# Mutating a nanobody against a PhoU domain-containing protein

Target, a PhoU domain-containing protein from Nitrospirota: MPAKTVKDIKKDIYLMLHKTQEMLDLTADAFMKSKPSKLDEAAEISKEIHRNEDDLTEALVKMAPGNSEARAMLTVPAHLEKIATSVERVIDQTRNRIREGMLFSDKAIRETDVLFKSGADIMKKAGDAIVTGSKASTDAVMVESDKMVRMAADFSTAHENRLVSGECSPKLSTTYLCILYAFEDLAWHSKETVRKMAAK

Starting nanobody, numbered sequentially along the chain: QVQLVESGGGMVQPGGSLRLSCAASGFDFSNSILSWVRRAPGKGPEWVSTIYPEGVGTDYADSVKGRFTISRDNAKNTLYLQMNSLKPEDTALYYCAKVKGLKGTDYGYWGQGTQVTVSS

Backbone model:
């Protein structure tokens, strides 16, 4: 096997972000259609991402002496793993929703679908930012991630209002809120990924 | 079943040009990262160029930068390498490669290669 270069590391990071986008799309499909078979597929992708995170960190540690670009990326694989873990939390809550037959309101379903689409878009934009290295691409990820955090906060407030009004059953609250918090964490680690890659 | 078939190699004098093609099938070509890798006589594989999905970008080894251009035609599922200003050191068997899994250096799928020989 040829020795890894910084260009190889960026290719690996791009692939991990692309696979995380696939995890989100599979989870969204399972959520919207109440079909759990897609969740098993998403979980297998997550296992592959965790294995690759270890390999990337090891490679970066070996490269960091004498390579300032590799040094700057040392914690990026851990942030990518945290993004994958955030999606795993959504997978787990989606599995619970389907298994327990939870009937989310039409509003909560639409809110969750918006988050799935936004998360997939952030993963795509982050991958583009890693390859291009442009400030414009990095800024786009920052802006879209900030929007996701604001949406999660707004959706949490709307959920509270639905609980107080009796529109939403308290039995569903933990599942829905865990999904919101997972997307908030996904946004946070997406920002850290592109920030670290841009800082060099 | 993943298939990659290279063509367009041949013998050319120093300073000449060749265009390599790679016909691809059995996978989602337009969303794939694809590379050209070469193996000179008695040497191990050397990365030449990589192309990302449409609109993302390309990358080149320093030894070929400015002389070689990688491109793709997603409608024809075909990868290209335009090689200009060829040098004797470019003599090699050229492979089209696709990564397997998440490791961008794990070229799990290769074609048979096409020979490029640069000599007077």
């Amino acid at each position: 096997m040829p020795a890894k270069t910084v260009k190889d590391i960026k290719k690996d990071i791009y692939l991990m972000l692309h696979k995380t986008q696939e995890m989100l799309d599979l989870t969204a499909d399972a959520f919207m259609k109440s079909k759990p078979s897609k969740l098993d597929e998403a979980a297998e992708i997550s296992k592959e991402i965790h294995r690759n995170e270890d390999d990337l960190t090891e490679a970066l540690v070996k490269m960091a002496p004498g390579n300032s670009e590799a040094r700057a990326m040392l914690t990026v694989p851990a942030h990518l793993e945290k993004i994958a873990t955030s999606v795993e939390r959504v997978i787990d809550q989606t599995r619970n929703r389907i298994r327990e037959g939870m009937l989310f309101s039409d509003k909560a379903i639409r809110e969750t679908d918006v988050l799935f689409k936004s998360g997939a878009d952030i993963m795509k934009k982050a991958g583009d930012a890693i390859v291009t290295g442009s400030k414009a691409s990095t800024d786009a990820v920052m802006v879209e991630s900030d929007k996701m955090v604001r949406m999660a906060a707004d959706f949490s407030t709307a959920h509270e209002n639905r609980l107080v009004s009796g529109e939403c059953s308290p039995k569903l609250s933990t599942t829905y809120l865990c999904i919101l918090y997972a997307f908030e964490d996904l946004a946070w680690h997406s920002k850290e990924t592109v920030r670290k890659m841009a800082a060099k | 079943q993943v298939q990659l078939v290279e063509s367009g190699g041949g013998m050319v004098q120093p300073g000449g040009s060749l265009r390599l093609s790679c016909a691809a099938s059995g996978f989602d070509f337009s969303n794939s990262i694809l590379s050209w890798v070469r193996r000179a006589p008695g040497k191990g594989p050397e990365w030449v160029s990589t192309i990302y999905p449409e609109g993302v970008g390309t990358d080149y080894a320093d030894s070929v930068k400015g002389r070689f251009t990688i491109s793709r035609d997603n409608a024809k599922n075909t990868l290209y390498l335009q090689m200009n200003s060829l040098k004797p050191e470019d003599t090699a068997l050229y492979y089209c490669a696709k990564v397997k899994g998440l490791k961008g250096t794990d070229y799990g799928y290769w074609g048979q290669g096409t020979q490029v020989t640069v000599s007077s």

All structures and outcomes here are computed predictions, untested by experiment.

## G104M

How does G104M affect binding?

Prediction: Improved binding. The starting nanobody cannot be placed reliably on the target, whereas this candidate rests Met104, in its CDR3 loop, against the target's Leu15. Glycine has no side chain to cover leucine, so methionine probably supplies a missing hydrophobic anchor. The candidate becomes the incumbent, the best design so far and the base for further mutations.

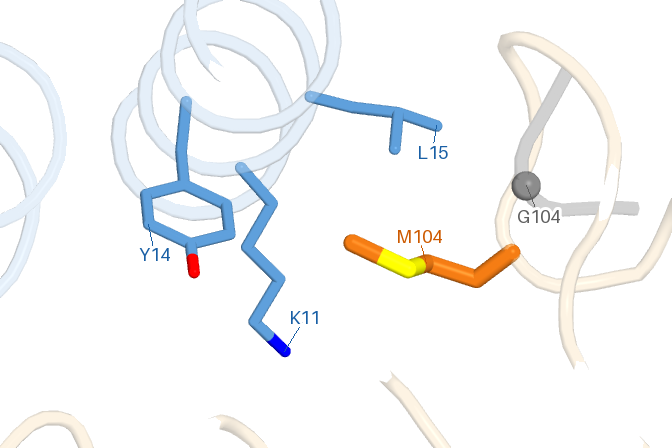
G104M near the target's Lys11, Tyr14 and Leu15 (blue), with the old binder laid onto the new pose, the old residue gray and the new one orange. Dashes in these pictures mark polar contacts in a single prediction; a bond that most other predictions lack is treated as absent in the text.

## D59F

What's the verdict on D59F?

Prediction: Strongly unfavourable, with much weaker binding. The incumbent's Asp59, in CDR2, forms a salt bridge with the target's Lys11. Phenylalanine replaces that negative charge with a bulky ring, and no dependable binding arrangement emerges. The charge pair may help position the nanobody.

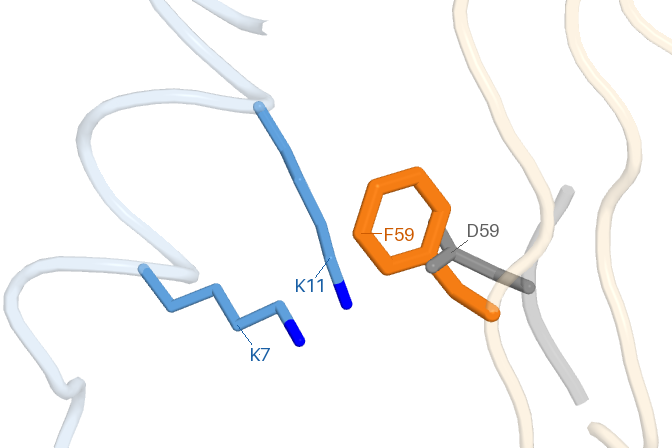
D59F with the target's Lys7 and Lys11.

## D59Y+K100T

What is the binding consequence of D59Y+K100T?

Prediction: Greatly reduced binding. In the incumbent, Asp59 pairs with the target's Lys11, and CDR3's Lys100 makes a backbone hydrogen bond with the target's Lys19. With both replaced, the nanobody's placement becomes uncertain. Losing the acid is a likely cause, as with D59F, though threonine's effect cannot be separated.

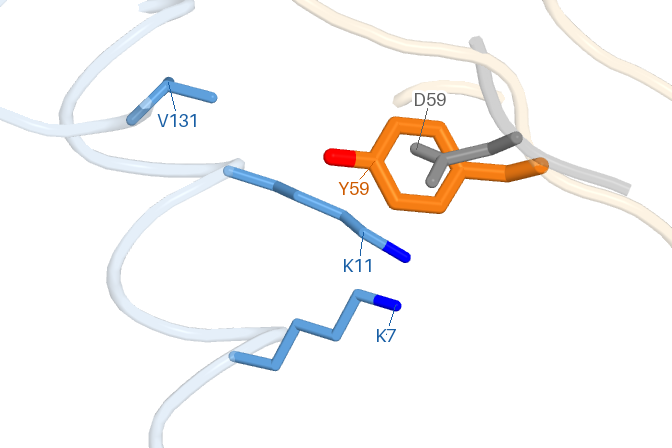
D59Y with the target's Lys7, Lys11 and Val131.

## Y52W+G101R

Does Y52W+G101R outperform the incumbent?

Prediction: No, it underperforms badly. CDR2's Tyr52 lies against the target's Tyr14, while CDR3's Gly101 just grazes the target's Leu15, Lys19 and Glu48. Both mutations add bulk, and the candidate has no reliable placement. Crowding or lost loop flexibility could be responsible, but neither mutation is tested alone.

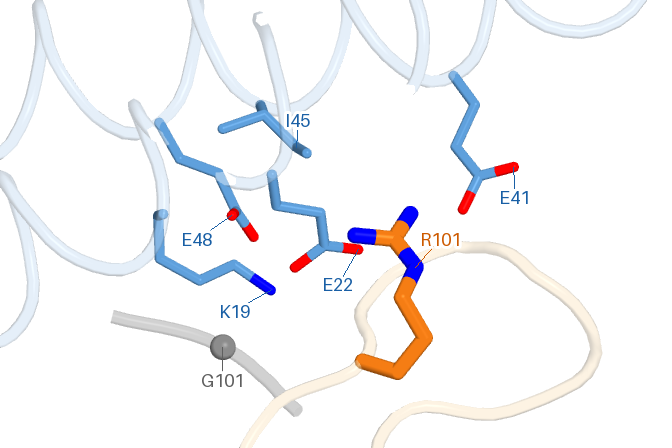
G101R laid onto the earlier design's pose, near the target's Lys19, Glu22, Ile45 and Glu48.

## G57A+L102M

Is G57A+L102M a stronger binder, a weaker binder, or no different?

Prediction: A much stronger binder. In CDR2, Gly57 has no consistent partner, but Ala57 reaches the target's Val131. In CDR3, Met102 keeps leucine's contacts with the target's Met16, Lys19, Glu48 and Ile49 while giving up Leu15 and Asn52.

Elsewhere, the nanobody's Ile33 gains the target's Tyr14, its Tyr52 gains the target's Val131, and its Val56 shifts from the target's Tyr14 to Asp128. An added methyl group and a more flexible side chain may let the whole face settle better, though the credit cannot be divided. Both mutations join G104M in the new incumbent.

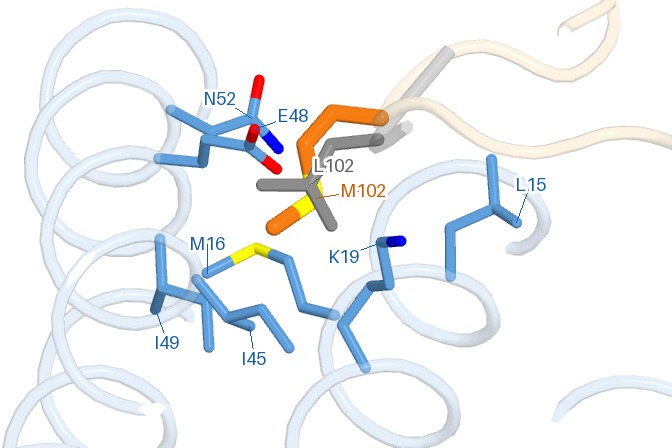
L102M among the target's Leu15, Met16, Lys19, Glu48, Ile49 and Asn52.

## Y52T

How does Y52T affect binding?

Prediction: Impaired binding. The nanobody's Tyr52 spans the target's Tyr14 and Val131, but the shorter threonine reaches only Tyr14. The nanobody's Glu54 also ends up near the target's similarly charged Asp128. Lost nonpolar contact and added repulsion could both contribute.

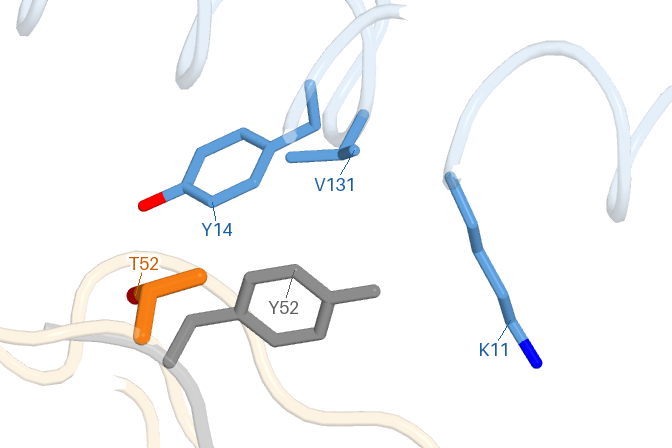
Y52T with the target's Lys11, Tyr14 and Val131.

## M102L+M104G

What's the verdict on M102L+M104G?

Prediction: Unfavourable, with weaker binding. Both CDR3 positions revert to their starting residues. Leu102 trades the target's Met16 for Leu15 and Asn52. Gly104 replaces methionine's contacts with the target's Lys11 and Leu15 by backbone hydrogen bonds to Lys11 and Asp12.

The nanobody also loses Asp59's salt bridge to Lys11, along with Asn31's backbone hydrogen bond and Ile33's contact with the target's His18. The disturbance seems to spread well beyond CDR3.

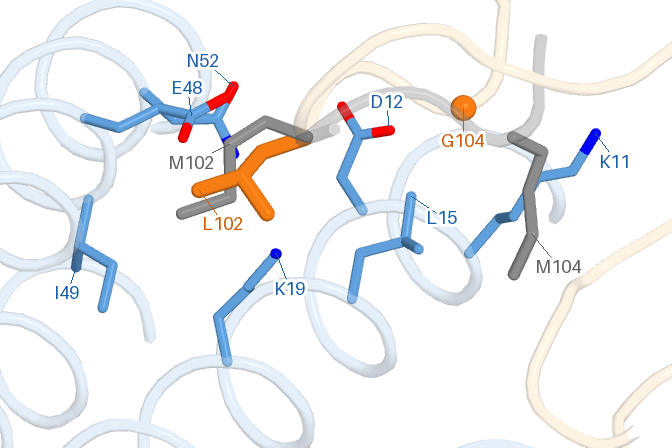
M102L+M104G with the target's Lys11, Asp12, Leu15, Lys19, Glu48, Ile49 and Asn52.

## I33E+Y52F

What is the binding consequence of I33E+Y52F?

Prediction: Sharply reduced binding. Ile33, in CDR1, nestles against the target's Tyr14 and His18; glutamate leaves those rings for the target's Leu15. The nanobody's Phe52 retains the target's Tyr14 and Val131 and adds Lys11. Placing a charge on a largely nonpolar patch looks the likelier problem, although removing tyrosine's hydroxyl may matter too.

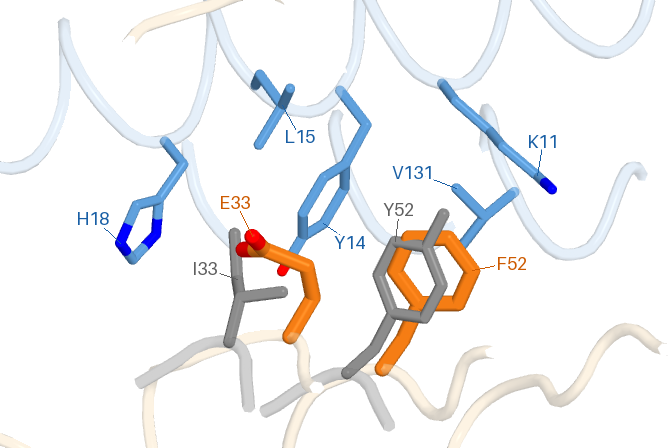
I33E+Y52F with the target's Lys11, Tyr14, Leu15, His18 and Val131.

## M104G

Does M104G outperform the incumbent?

Prediction: No, it underperforms. Glycine again makes backbone hydrogen bonds to the target's Lys11 and Asp12 in place of methionine's side-chain contacts with Lys11 and Leu15. The nanobody's Asp59 again loses its bridge to Lys11, and its Asn31 loses the backbone bond to the target's His18. This isolates the value of Met104, whose packing the new hydrogen bonds apparently cannot replace.

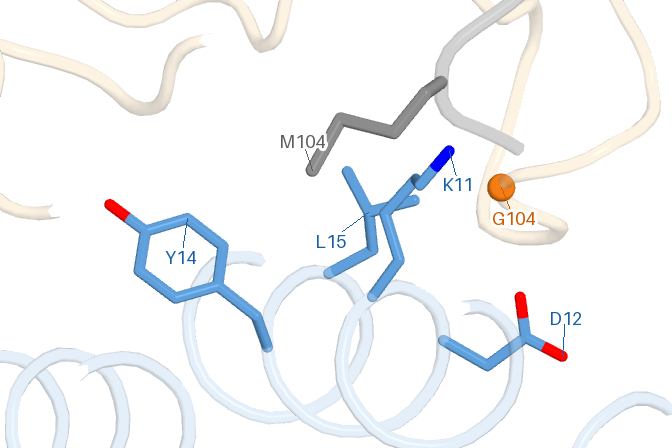
M104G with the target's Lys11, Asp12, Tyr14 and Leu15.

## M102L+M104L

Is M102L+M104L a stronger binder, a weaker binder, or no different?

Prediction: A weaker binder. The nanobody's Leu102 keeps methionine's partners and adds the target's Leu15 and Asn52, while its Leu104 still meets the target's Lys11 and Leu15. The contacts do not explain the decline, and touching more residues need not mean fitting better.

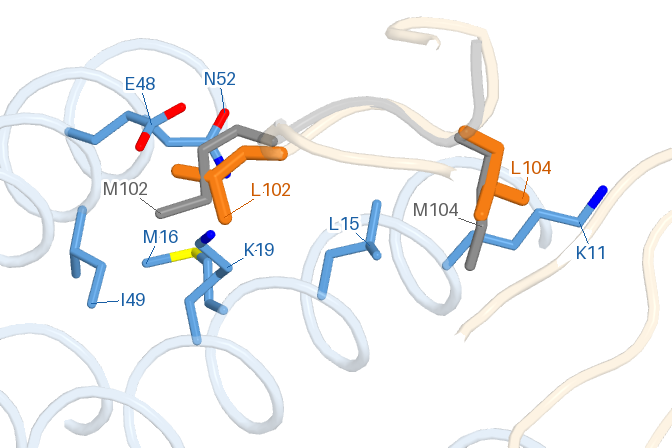
M102L+M104L with the target's Lys11, Leu15, Met16, Lys19, Glu48, Ile49 and Asn52.

## K103D

How does K103D affect binding?

Prediction: Impaired binding. Lys103, in CDR3, forms a salt bridge with the target's Asp12 but also sits near the target's positive Lys4. Aspartate removes both interactions and only brushes the target's Leu15. The attraction is probably worth more than the relief from repulsion.

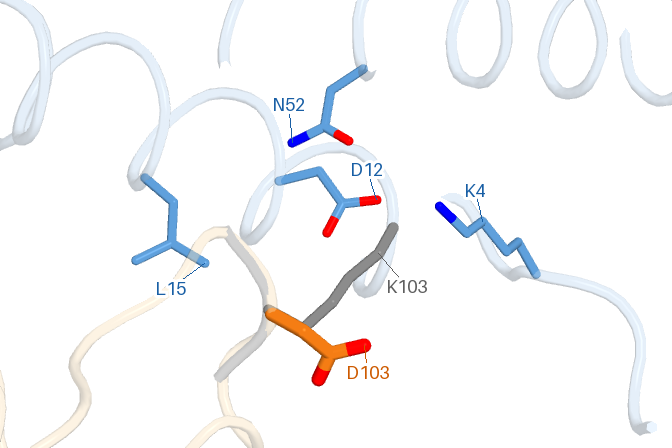
K103D with the target's Lys4, Asp12, Leu15 and Asn52.

## N31S+V56K

What's the verdict on N31S+V56K?

Prediction: Very unfavourable, with far weaker binding. In CDR1, Asn31's backbone hydrogen bond with the target's His18 dwindles to a glancing contact from serine. In CDR2, Lys56 keeps valine's contact with the target's Asp128 and adds a salt bridge to it, but approaches the target's positive Lys124.

The nanobody's Ile33 also leaves His18, and its Lys100 loses the backbone bond with the target's Lys19. These costs plausibly outweigh the new bridge, with neither mutation singled out.

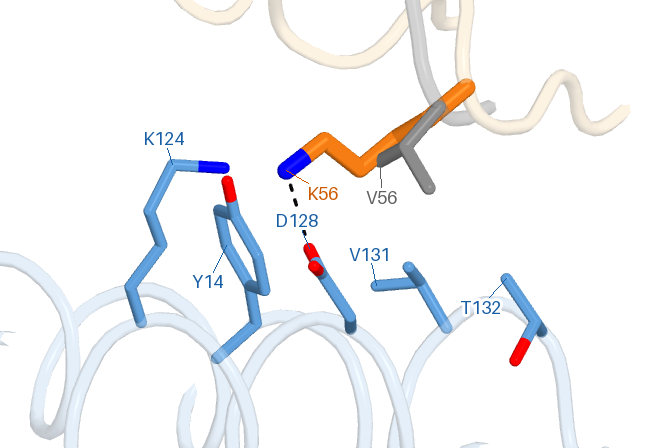
V56K with the target's Tyr14, Lys124, Asp128 and Val131.

## M104L

What is the binding consequence of M104L?

Prediction: Reduced binding. Leucine touches the target's Lys11 and Leu15 just as methionine does, but the nanobody's Ala57 loses the target's Val131. The branched side chain may seat the nanobody differently from slender, flexible methionine. This mutation could therefore account for the decline with M102L+M104L.

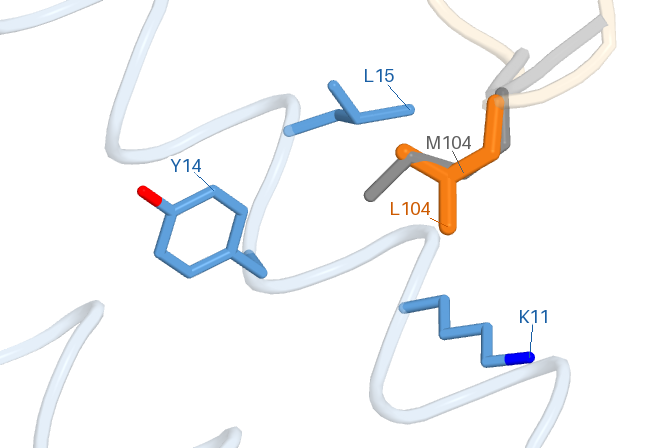
M104L with the target's Lys11, Tyr14 and Leu15.

## P53L+M104F

Does P53L+M104F outperform the incumbent?

Prediction: No, it falls far short. CDR2's Pro53 skims the target's Tyr14 and His18, whereas leucine leans on His18. Unlike methionine, the nanobody's Phe104 misses the target's Leu15, though it keeps Lys11 and adds a backbone hydrogen bond to Asp12.

The nanobody's Ile33 loses His18, and its Lys100 loses the backbone bond with the target's Lys19. Either bulkier residue could be displacing its neighbours.

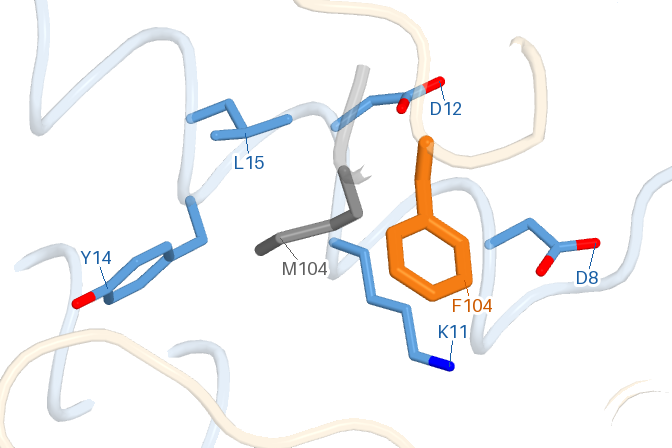
M104F with the target's Lys11, Asp12, Tyr14 and Leu15.

## P53A+K100S

Is P53A+K100S a stronger binder, a weaker binder, or no different?

Prediction: A stronger binder. Where proline makes only light contact, the nanobody's Ala53 forms a backbone hydrogen bond with the target's Tyr14. Its Ser100 preserves lysine's backbone bond with the target's Lys19. Its Met104 also gains Tyr14, although its Ala57 loses the target's Val131.

Replacing proline frees a backbone NH, and removing lysine reduces positive charge near Lys19, so either mutation could help. Both are carried into the new incumbent.

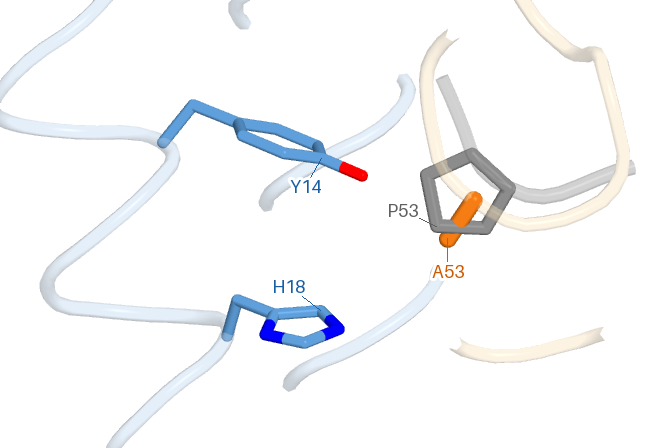
P53A with the target's Tyr14 and His18.

## P53A+G57A+K100S+L102M+G104M

This combination is the best overall, with a confidently modelled interface and far better predicted binding than the start.

Final sequence: QVQLVESGGGMVQPGGSLRLSCAASGFDFSNSILSWVRRAPGKGPEWVSTIYAEGVATDYADSVKGRFTISRDNAKNTLYLQMNSLKPEDTALYYCAKVSGMKMTDYGYWGQGTQVTVSS

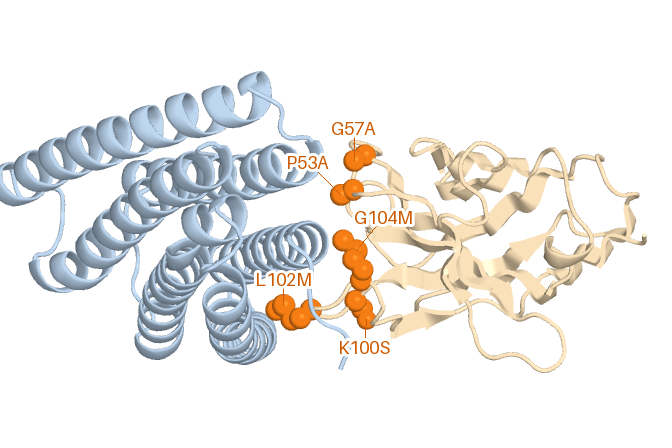
The whole final complex, with the target pale blue, the nanobody pale orange and the side chains that differ from the start as orange spheres.

## What this target wants from a binder

The predictions favour nonpolar contact along the target helix running through Lys11, Tyr14, Leu15 and His18. The clearest preference is methionine at nanobody position 104, which beats both glycine and leucine. The nanobody's Met102 extends the interface to the target's Glu48, Ile49 and Asn52, though its advantage over leucine is not isolated. Hydrophobic Ile33 and aromatic Tyr52 on the nanobody cover the target's Tyr14, His18 and Val131.

Polar partners surround this patch. The nanobody's Asp59 pairs with the target's Lys7 and Lys11, its Lys103 with Asp12, and its Glu54 with Lys124, while its Asn31 hydrogen-bonds to His18 and Gln21. Small residues at nanobody positions 53, 57 and 100 are favoured, each on the evidence of a paired mutation.

The predictions argue against replacing the nanobody's Asp59 with an aromatic ring, reversing Lys103's charge or shortening Tyr52 to threonine. Charge at positions 33 and 56, and extra bulk at 52, 53, 101 and 104, also look risky, though these appear only in combinations.